# Mutating a minibinder against a Ruminococcus ASCH domain-containing protein

A loop tyrosine, ringed by binder side chains, is the landmark of this site on an ASCH domain-containing protein from Ruminococcus. Its partner is a helical minibinder of 93 residues. All structures and outcomes here are computed predictions that no measurement has confirmed.

Target sequence, possibly one domain of the protein: MMILTIKKQWFDMLLSGEKKEEYRDIKPYYTSRLINIGLLDKAEKPTKSSTWVIFRNGYSKNSPTFKALCMLDVKQGKTEWGAAPDTMYYTLKIKAIENGC

Starting binder: NDLENLSDEEIEARVAKTVDRIVDRYDDMKARRKAKMAKLEEIKDDLDEEIYRLLERAVFAESKREMRRIALEISSEFNPLVIIDIMSYIFLN

In silico complex, binder last:
């Protein structure tokens, strides 16, 4: 299962449902991990699979977390949700949040 | 999905195994510090500055003993599953 660490602002907005997507740079670190959880295929194309991802607010042992069902797209993000303008991202689209929050 | 169900004992064993592997690769890390730094820089924007500095200290460790101490410090200070994934990427690839 993939664990992604995000800053408090975006953590709170994802958990509330205000922010619908989380972004990661298109880099080998993320490519390999997205393939491993089945959101990218080996040709590095998004699949139509969904999987649970853990979002963490910070790196401490006691940092808050929630689990969300995600699908992947490769597209530009929204600046209101932390994306840089005109930049392509691995985009994790939030489909559901587990009642663990 | 097996990561969320690991016991404390299983997590500790994964940390110990990862740290042992990293320390065993100390001579490779020392010989290829530029490459290890490039991997750290690849993910730097997603890291807190404290974690970045500790990982940088690990890349420039001057002995196996120092390497082990830093790796264990990082693993004890932060979420161990997240940190061992990052350390494995930098030091074991």
């Amino acid at each position: 299962m993939m664990i992604l660490t995000i800053k408090k602002q975006w953590f709170d907005m994802l958990l509330s449902g205000e922010k619908k997507e989380e972004y990661r740079d298109i880099k080998p670190y993320y490519t390999s991990r997205l393939i491993n959880i089945g959101l990218l295929d080996k040709a590095e194309k998004p699949t139509k699979s969904s999987t649970w991802v853990i979002f963490r607010n910070g790196y401490s042992k006691n940092s808050p977390t929630f689990k969300a069902l995600c699908m992947l797209d490769v597209k530009q993000g929204k600046t209101e949700w932390g994306a840089a303008p005109d930049t392509m991202y691995y985009t994790l689209k939030i489909k559901a949040i587990e009642n663990g929050c | 999905n097996d990561l969320e169900n690991l016991s404390d004992e299983e997590i500790e064993a994964r940390v110990a195994k990862t740290v042992d592997r990293i320390v065993d690769r100390y001579d490779d890390m020392k010989a290829r510090r530029k490459a290890k730094m490039a991997k750290l820089e690849e993910i730097k924007d997603d890291l807190d500055e404290e974690i970045y500095r500790l990982l940088e200290r690990a890349v420039f460790a001057e002995s196996k003993r120092e390497m082990r101490r830093i790796a264990l410090e990082i693993s004890s200070e932060f979420n161990p599953l997240v940190i061992i994934d990052i350390m494995s990427y930098i030091f074991l690839n």

That tyrosine, target Tyr59, initially contacts binder Leu47, Asp48, Ile51, Phe78 and Val82. Target Tyr29, Tyr30 and Arg33 form a helical patch facing binder helices 1 and 4, while target Ile3, Ile54 and Lys67 lie on strands. Each candidate is made from, and compared with, the working design, meaning the best so far.

## L3P

Problem. What does proline do in place of Leu3 in the binder's N-terminal loop?

Solution. It is predicted to stabilize the complex. Leucine only grazes target Met1, whereas proline rests against Met1, Ile3 and Ile54, and binder Asp2 gains a salt bridge to target Lys67. The rigid ring probably settles the loop on this hydrophobic patch. L3P is carried forward.

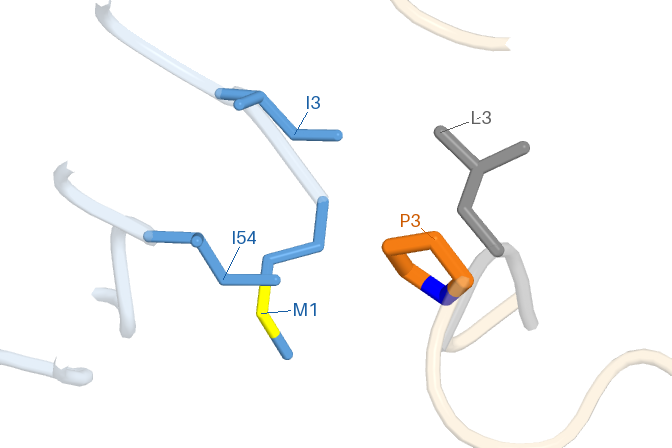
L3P, with the old side chain gray, the new one orange, and target Met1, Ile3 and Ile54 blue. In every panel, a dashed line is a polar contact in that particular model; the text goes by what most predictions agree on, which may be fewer bonds.

## P3V and D85Y

Problem. How does the binder fare with valine at loop position 3 and tyrosine replacing Asp85 in helix 4?

Solution. The pair is computed to be strongly unfavorable and is dropped. No reliable binding arrangement emerges, so the new contacts are unknown. Tyrosine cannot reproduce Asp85's salt bridge to target Arg33, but losing proline may also matter.

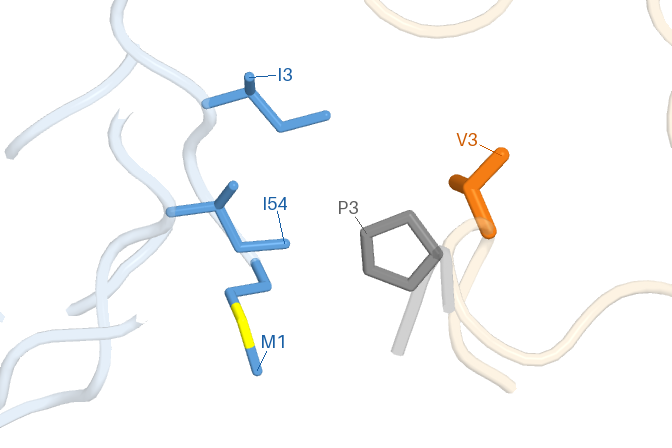
P3V overlaid on the earlier pose, with target Met1, Ile3 and Ile54.

## D48G and D85R

Problem. What if the binder's loop residue Asp48 becomes glycine and Asp85 becomes arginine?

Solution. This candidate is predicted to be highly deleterious, cannot be placed with confidence, and is discarded. Glycine removes a side chain that lies against target Tyr59, and arginine would bring positive charge toward target Arg33. Either could be responsible.

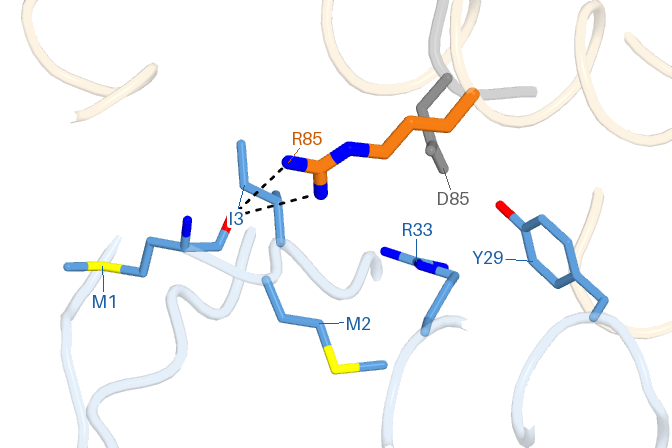
D85R with target Met1, Met2, Ile3, Tyr29 and Arg33.

## E4N and D85V

Problem. What follows from neutralizing two binder acids, loop Glu4 to asparagine and Asp85 to valine?

Solution. The mutations are predicted to destabilize the complex greatly and are not kept. The binder's position becomes uncertain. Glu4 pairs with target Lys67 and Asp85 with target Arg33, and neutral replacements can sustain neither salt bridge.

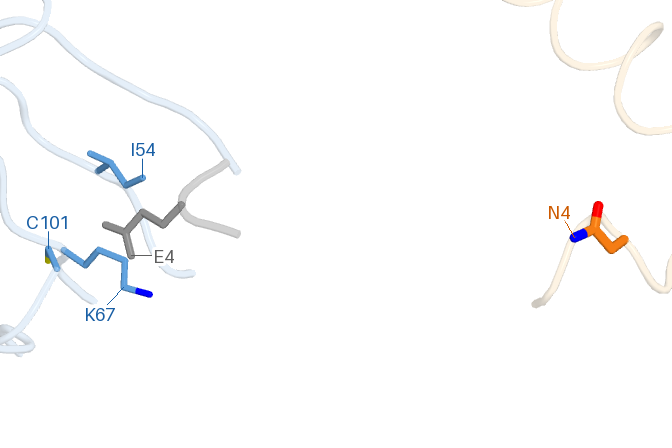
E4N superimposed on the earlier pose, with target Ile54, Lys67 and Cys101.

## D48E

Problem. Does lengthening binder Asp48 to glutamate matter?

Solution. It is computed to be unfavorable, so aspartate stays. Both acids lie against target Tyr59, and the contacts do not explain the difference.

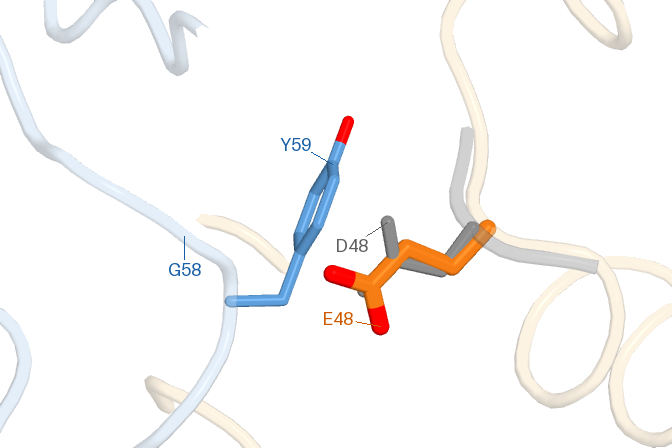
D48E with target Gly58 and Tyr59.

## D46F and F78W

Problem. What comes of enlarging binder Asp46, in helix 1, to phenylalanine and loop Phe78 to tryptophan?

Solution. The pair is predicted to be severely deleterious, gives no dependable model, and is rejected. Asp46 hydrogen-bonds to target Tyr30, which a phenylalanine side chain cannot do. Tryptophan might also crowd target Tyr59, where Phe78 rests.

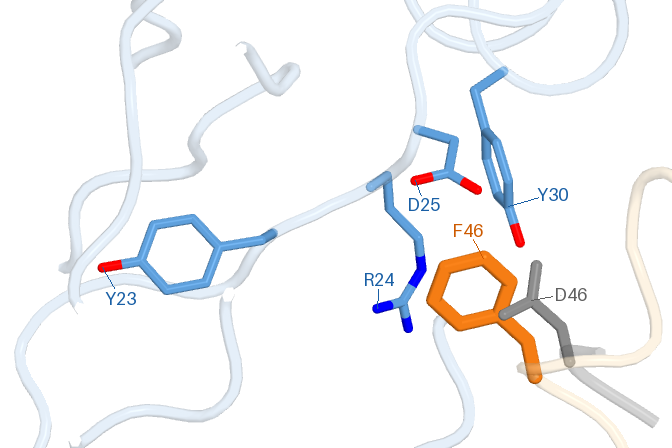
D46F with target Tyr23, Arg24, Asp25 and Tyr30.

## S75T

Problem. What is the effect of threonine replacing Ser75 in binder helix 3?

Solution. The mutation is predicted to be beneficial and joins the working design. Threonine keeps the hydroxyl and adds a methyl group, but both residues merely brush target Lys61, leaving the gain unexplained.

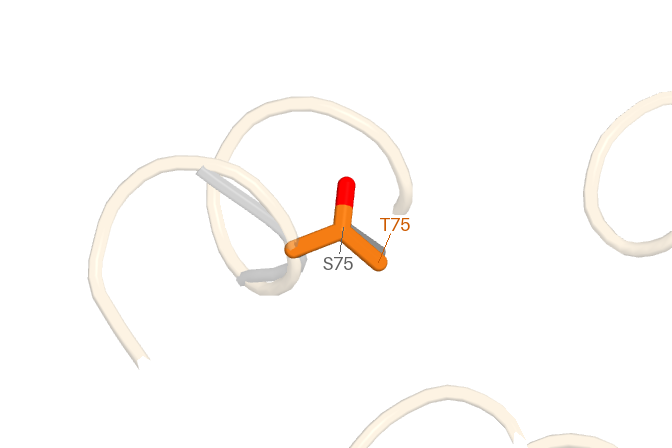
S75T, with no target residue near enough to draw.

## I43L and D85M

Problem. How do leucine for binder Ile43, in helix 1, and methionine for Asp85 perform together?

Solution. They are computed to be very unfavorable and are set aside, with the binding geometry unresolved. Both original residues contact target Tyr29, Ile43 by packing and Asp85 by a hydrogen bond. Methionine also lacks the charge to pair with target Arg33, a plausible but unisolated cause.

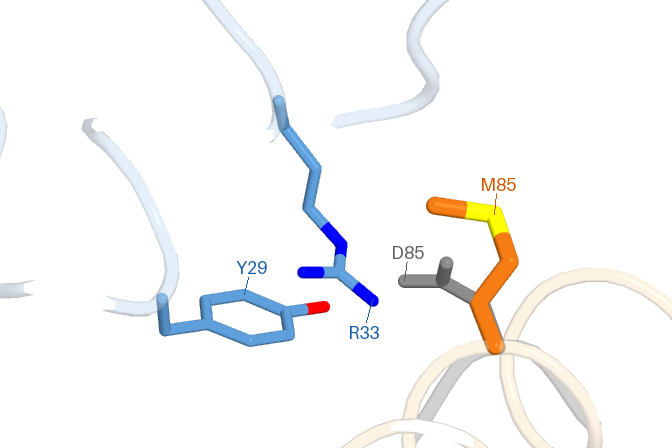
D85M overlaid on the earlier pose, with target Tyr29 and Arg33.

## E4W and L47V

Problem. In the binder's loops, Glu4 becomes tryptophan and Leu47 valine. What results?

Solution. This candidate is predicted to destabilize the complex substantially and is dropped. Tryptophan covers target Met1, Ile3 and Ile54 but gives up the Lys67 salt bridge, while the shorter valine scarcely reaches target Tyr59. Binder Pro3 loses target Ile54, and binder Asp85 loses its hydrogen bond to target Tyr29, although binder Asp46 gains a salt bridge to target Lys27. Either mutation may shift the binder's seating.

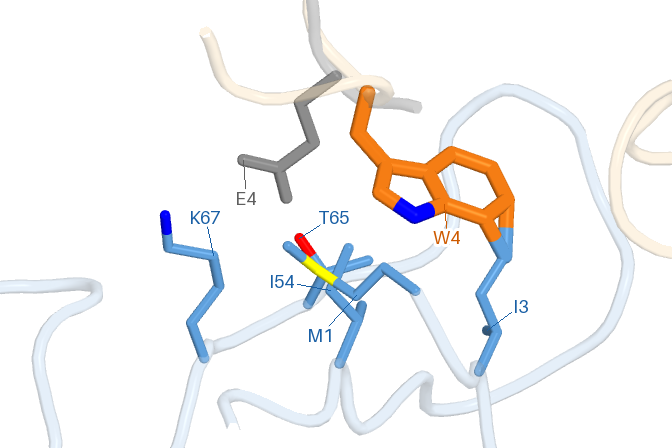
E4W with target Met1, Ile3, Ile54, Thr65 and Lys67.

## E4L and F78Y

Problem. What happens when binder Glu4 becomes leucine and Phe78 becomes tyrosine?

Solution. The pair is computed to be favorable, and both are carried forward. Leucine trades the salt bridge to target Lys67 for packing against it and still contacts target Ile54, suggesting that a medium-sized nonpolar side chain suits this spot. Binder Tyr78 leans on target Tyr59 as phenylalanine does. Neither mutation can be credited alone.

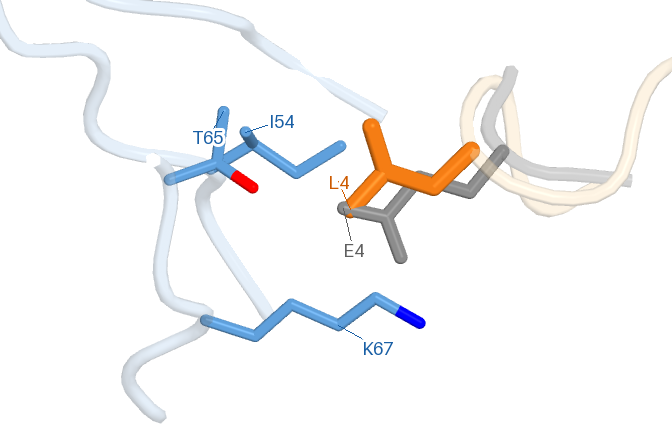
E4L with target Ile54, Thr65 and Lys67.

## D48E revisited

Problem. How does glutamate at binder position 48 behave in the updated working design?

Solution. Here it is predicted to be neutral, and aspartate is retained. Either acid contacts target Tyr59, and nothing in that contact shows why the earlier penalty disappears.

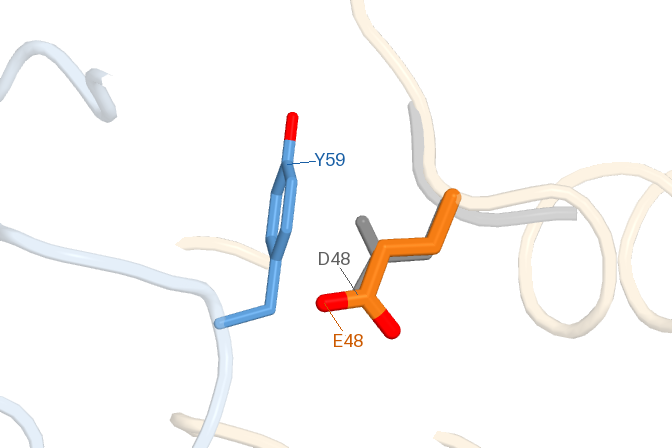
D48E with target Tyr59.

## K30V and D48E

Problem. What if D48E is combined with valine for Lys30 in binder helix 1?

Solution. The combination is predicted to be strongly deleterious and is not adopted. Neither residue at position 30 touches the target consistently, and Glu48 still meets target Tyr59. Yet binder Pro3 loses target Met1, and binder Leu47 loses target Tyr59. Since D48E alone is neutral here, suspicion falls on K30V, alone or in combination. Valine, a poor helix former, may disturb helix 1.

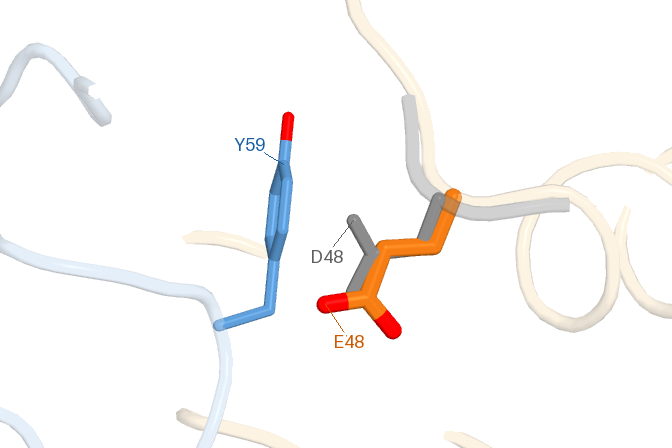
D48E in the double mutant, with target Tyr59.

## E42Y and L47M

Problem. What do tyrosine for Glu42 in binder helix 1 and methionine for Leu47 bring?

Solution. They are predicted to destabilize the complex severely, and neither is kept. No trustworthy placement is found. Glu42 lies along target Lys27 and Pro28 and hydrogen-bonds to the backbone of target Tyr29, a niche that a bulky ring may not fit. Methionine's share is unknown.

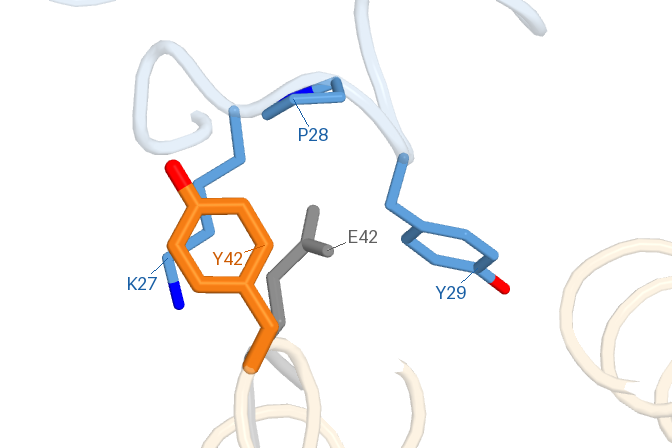
E42Y with target Lys27, Pro28 and Tyr29.

## E42N

Problem. How does asparagine compare with glutamate at binder position 42?

Solution. It is computed to be highly unfavorable, so Glu42 stays. The backbone hydrogen bond to target Lys27 survives, but the packing against target Lys27 and Pro28 and the bond to the Tyr29 backbone vanish. Binder Tyr89 also loses its bond to that backbone. A new salt bridge from binder Asp46 to target Lys27 does not compensate. Glutamate's reach, and perhaps its charge, appear important.

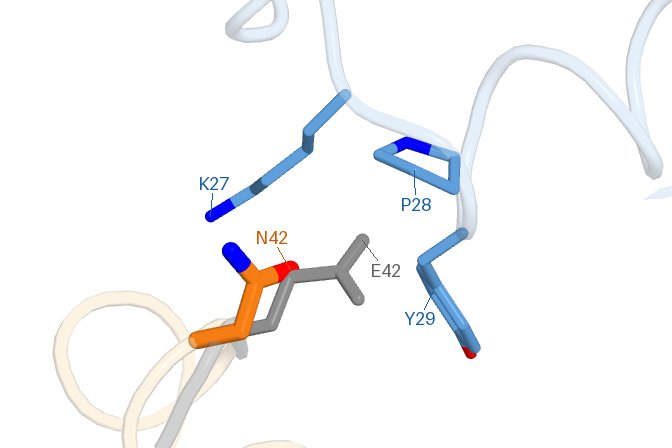
E42N with target Lys27, Pro28 and Tyr29.

## D2N and P3L

Problem. In the binder's N-terminal loop, Asp2 becomes asparagine and Pro3 returns to leucine. What is the effect?

Solution. The pair is predicted to be very deleterious and is discarded. Asparagine loses the salt bridge to target Lys67 and finds no lasting partner. Leucine contacts target Ile3, Ile54 and Thr65 but leaves Met1. Losing both charge and rigidity probably repositions the loop.

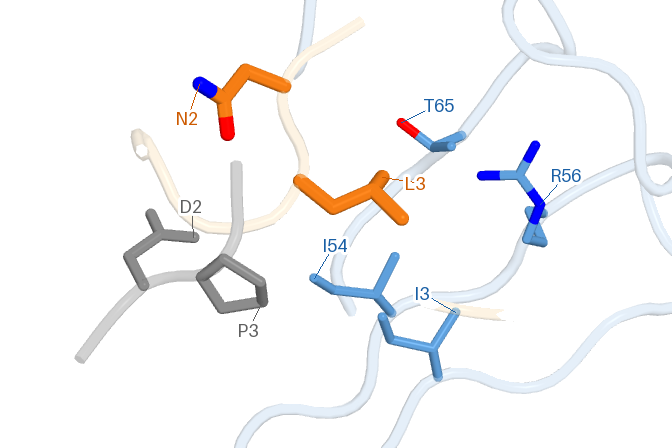
P3L and D2N, with the old binder laid onto the new pose, beside target Ile3, Ile54, Arg56 and Thr65.

## E56F and I83L

Problem. What follows from phenylalanine for Glu56 in binder helix 2 and leucine for Ile83 in helix 4?

Solution. Together they are predicted to stabilize the complex, and both are kept. Position 56 makes no sustained target contact before or after. Leu83 newly grazes target Tyr59, while binder Leu47 loses its packing there. These contacts do not account for the gain, which might arise within the binder's own fold.

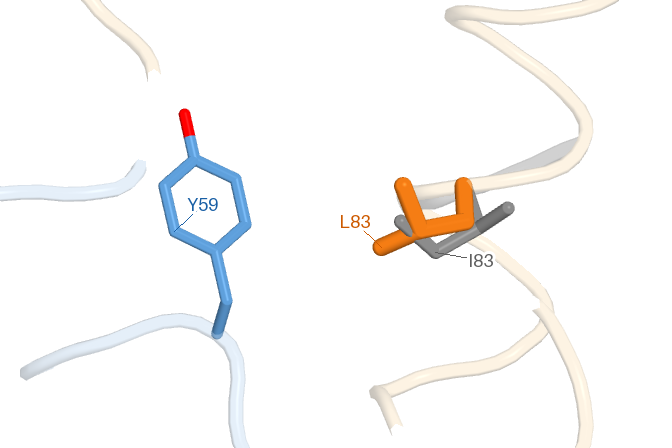
I83L with target Tyr59.

## L47W

Problem. How does tryptophan fare in place of the binder's loop residue Leu47?

Solution. It is computed to be strongly unfavorable, yields no convincing bound structure, and is rejected. Leucine by now only skims target Tyr59, but light contact need not mean spare room, and the large indole may not fit.

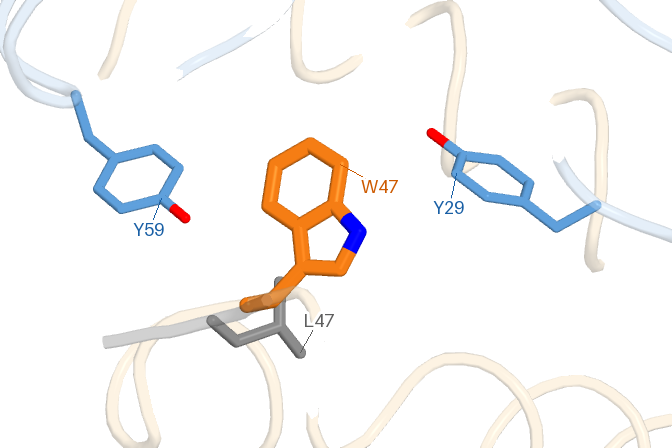
L47W with target Tyr29 and Tyr59.

## What this target wants from a binder

The best design carries L3P, E4L, E56F, S75T, F78Y and I83L. It is computed to be far more favorable than the start, with a confidently modelled interface.

Final sequence: NDPLNLSDEEIEARVAKTVDRIVDRYDDMKARRKAKMAKLEEIKDDLDEEIYRLLFRAVFAESKREMRRIALEITSEYNPLVLIDIMSYIFLN

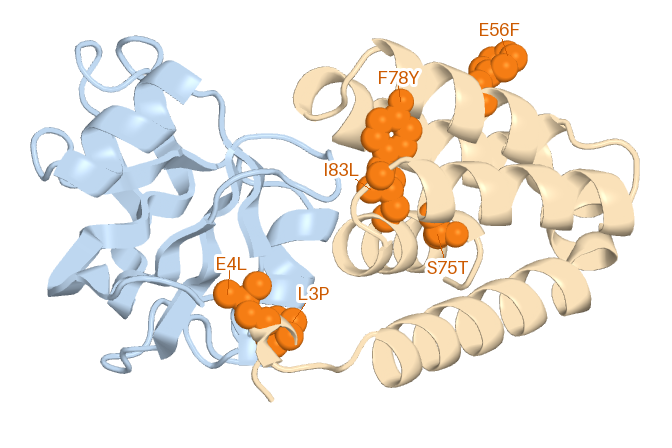
The whole final complex, with the target pale blue, the binder pale orange, and side chains that differ from the start as orange spheres.

At the target's helical patch, the predictions favor binder acids: Glu42 reaching the Tyr29 backbone, Asp46 bonding to Tyr30, and Asp85 pairing with Arg33. Binder Ile43 and Tyr89 add packing. Only Glu42 is tested alone, although every candidate that replaces Asp46 or Asp85 is computed to be far worse.

Over the target's strands, they favor a binder loop with an acid at position 2 for target Lys67, then proline and leucine against the hydrophobic surface around target Ile54. Around target Tyr59, they favor keeping binder Asp48, Ile51, Val82 and the backbone hydrogen bond from Asn79, with phenylalanine or tyrosine at position 78.

The predictions argue against removing the acids at binder positions 2, 42, 46 and 85, replacing Leu47, or introducing tryptophan at positions 4, 47 or 78, though much of that evidence comes from paired mutations.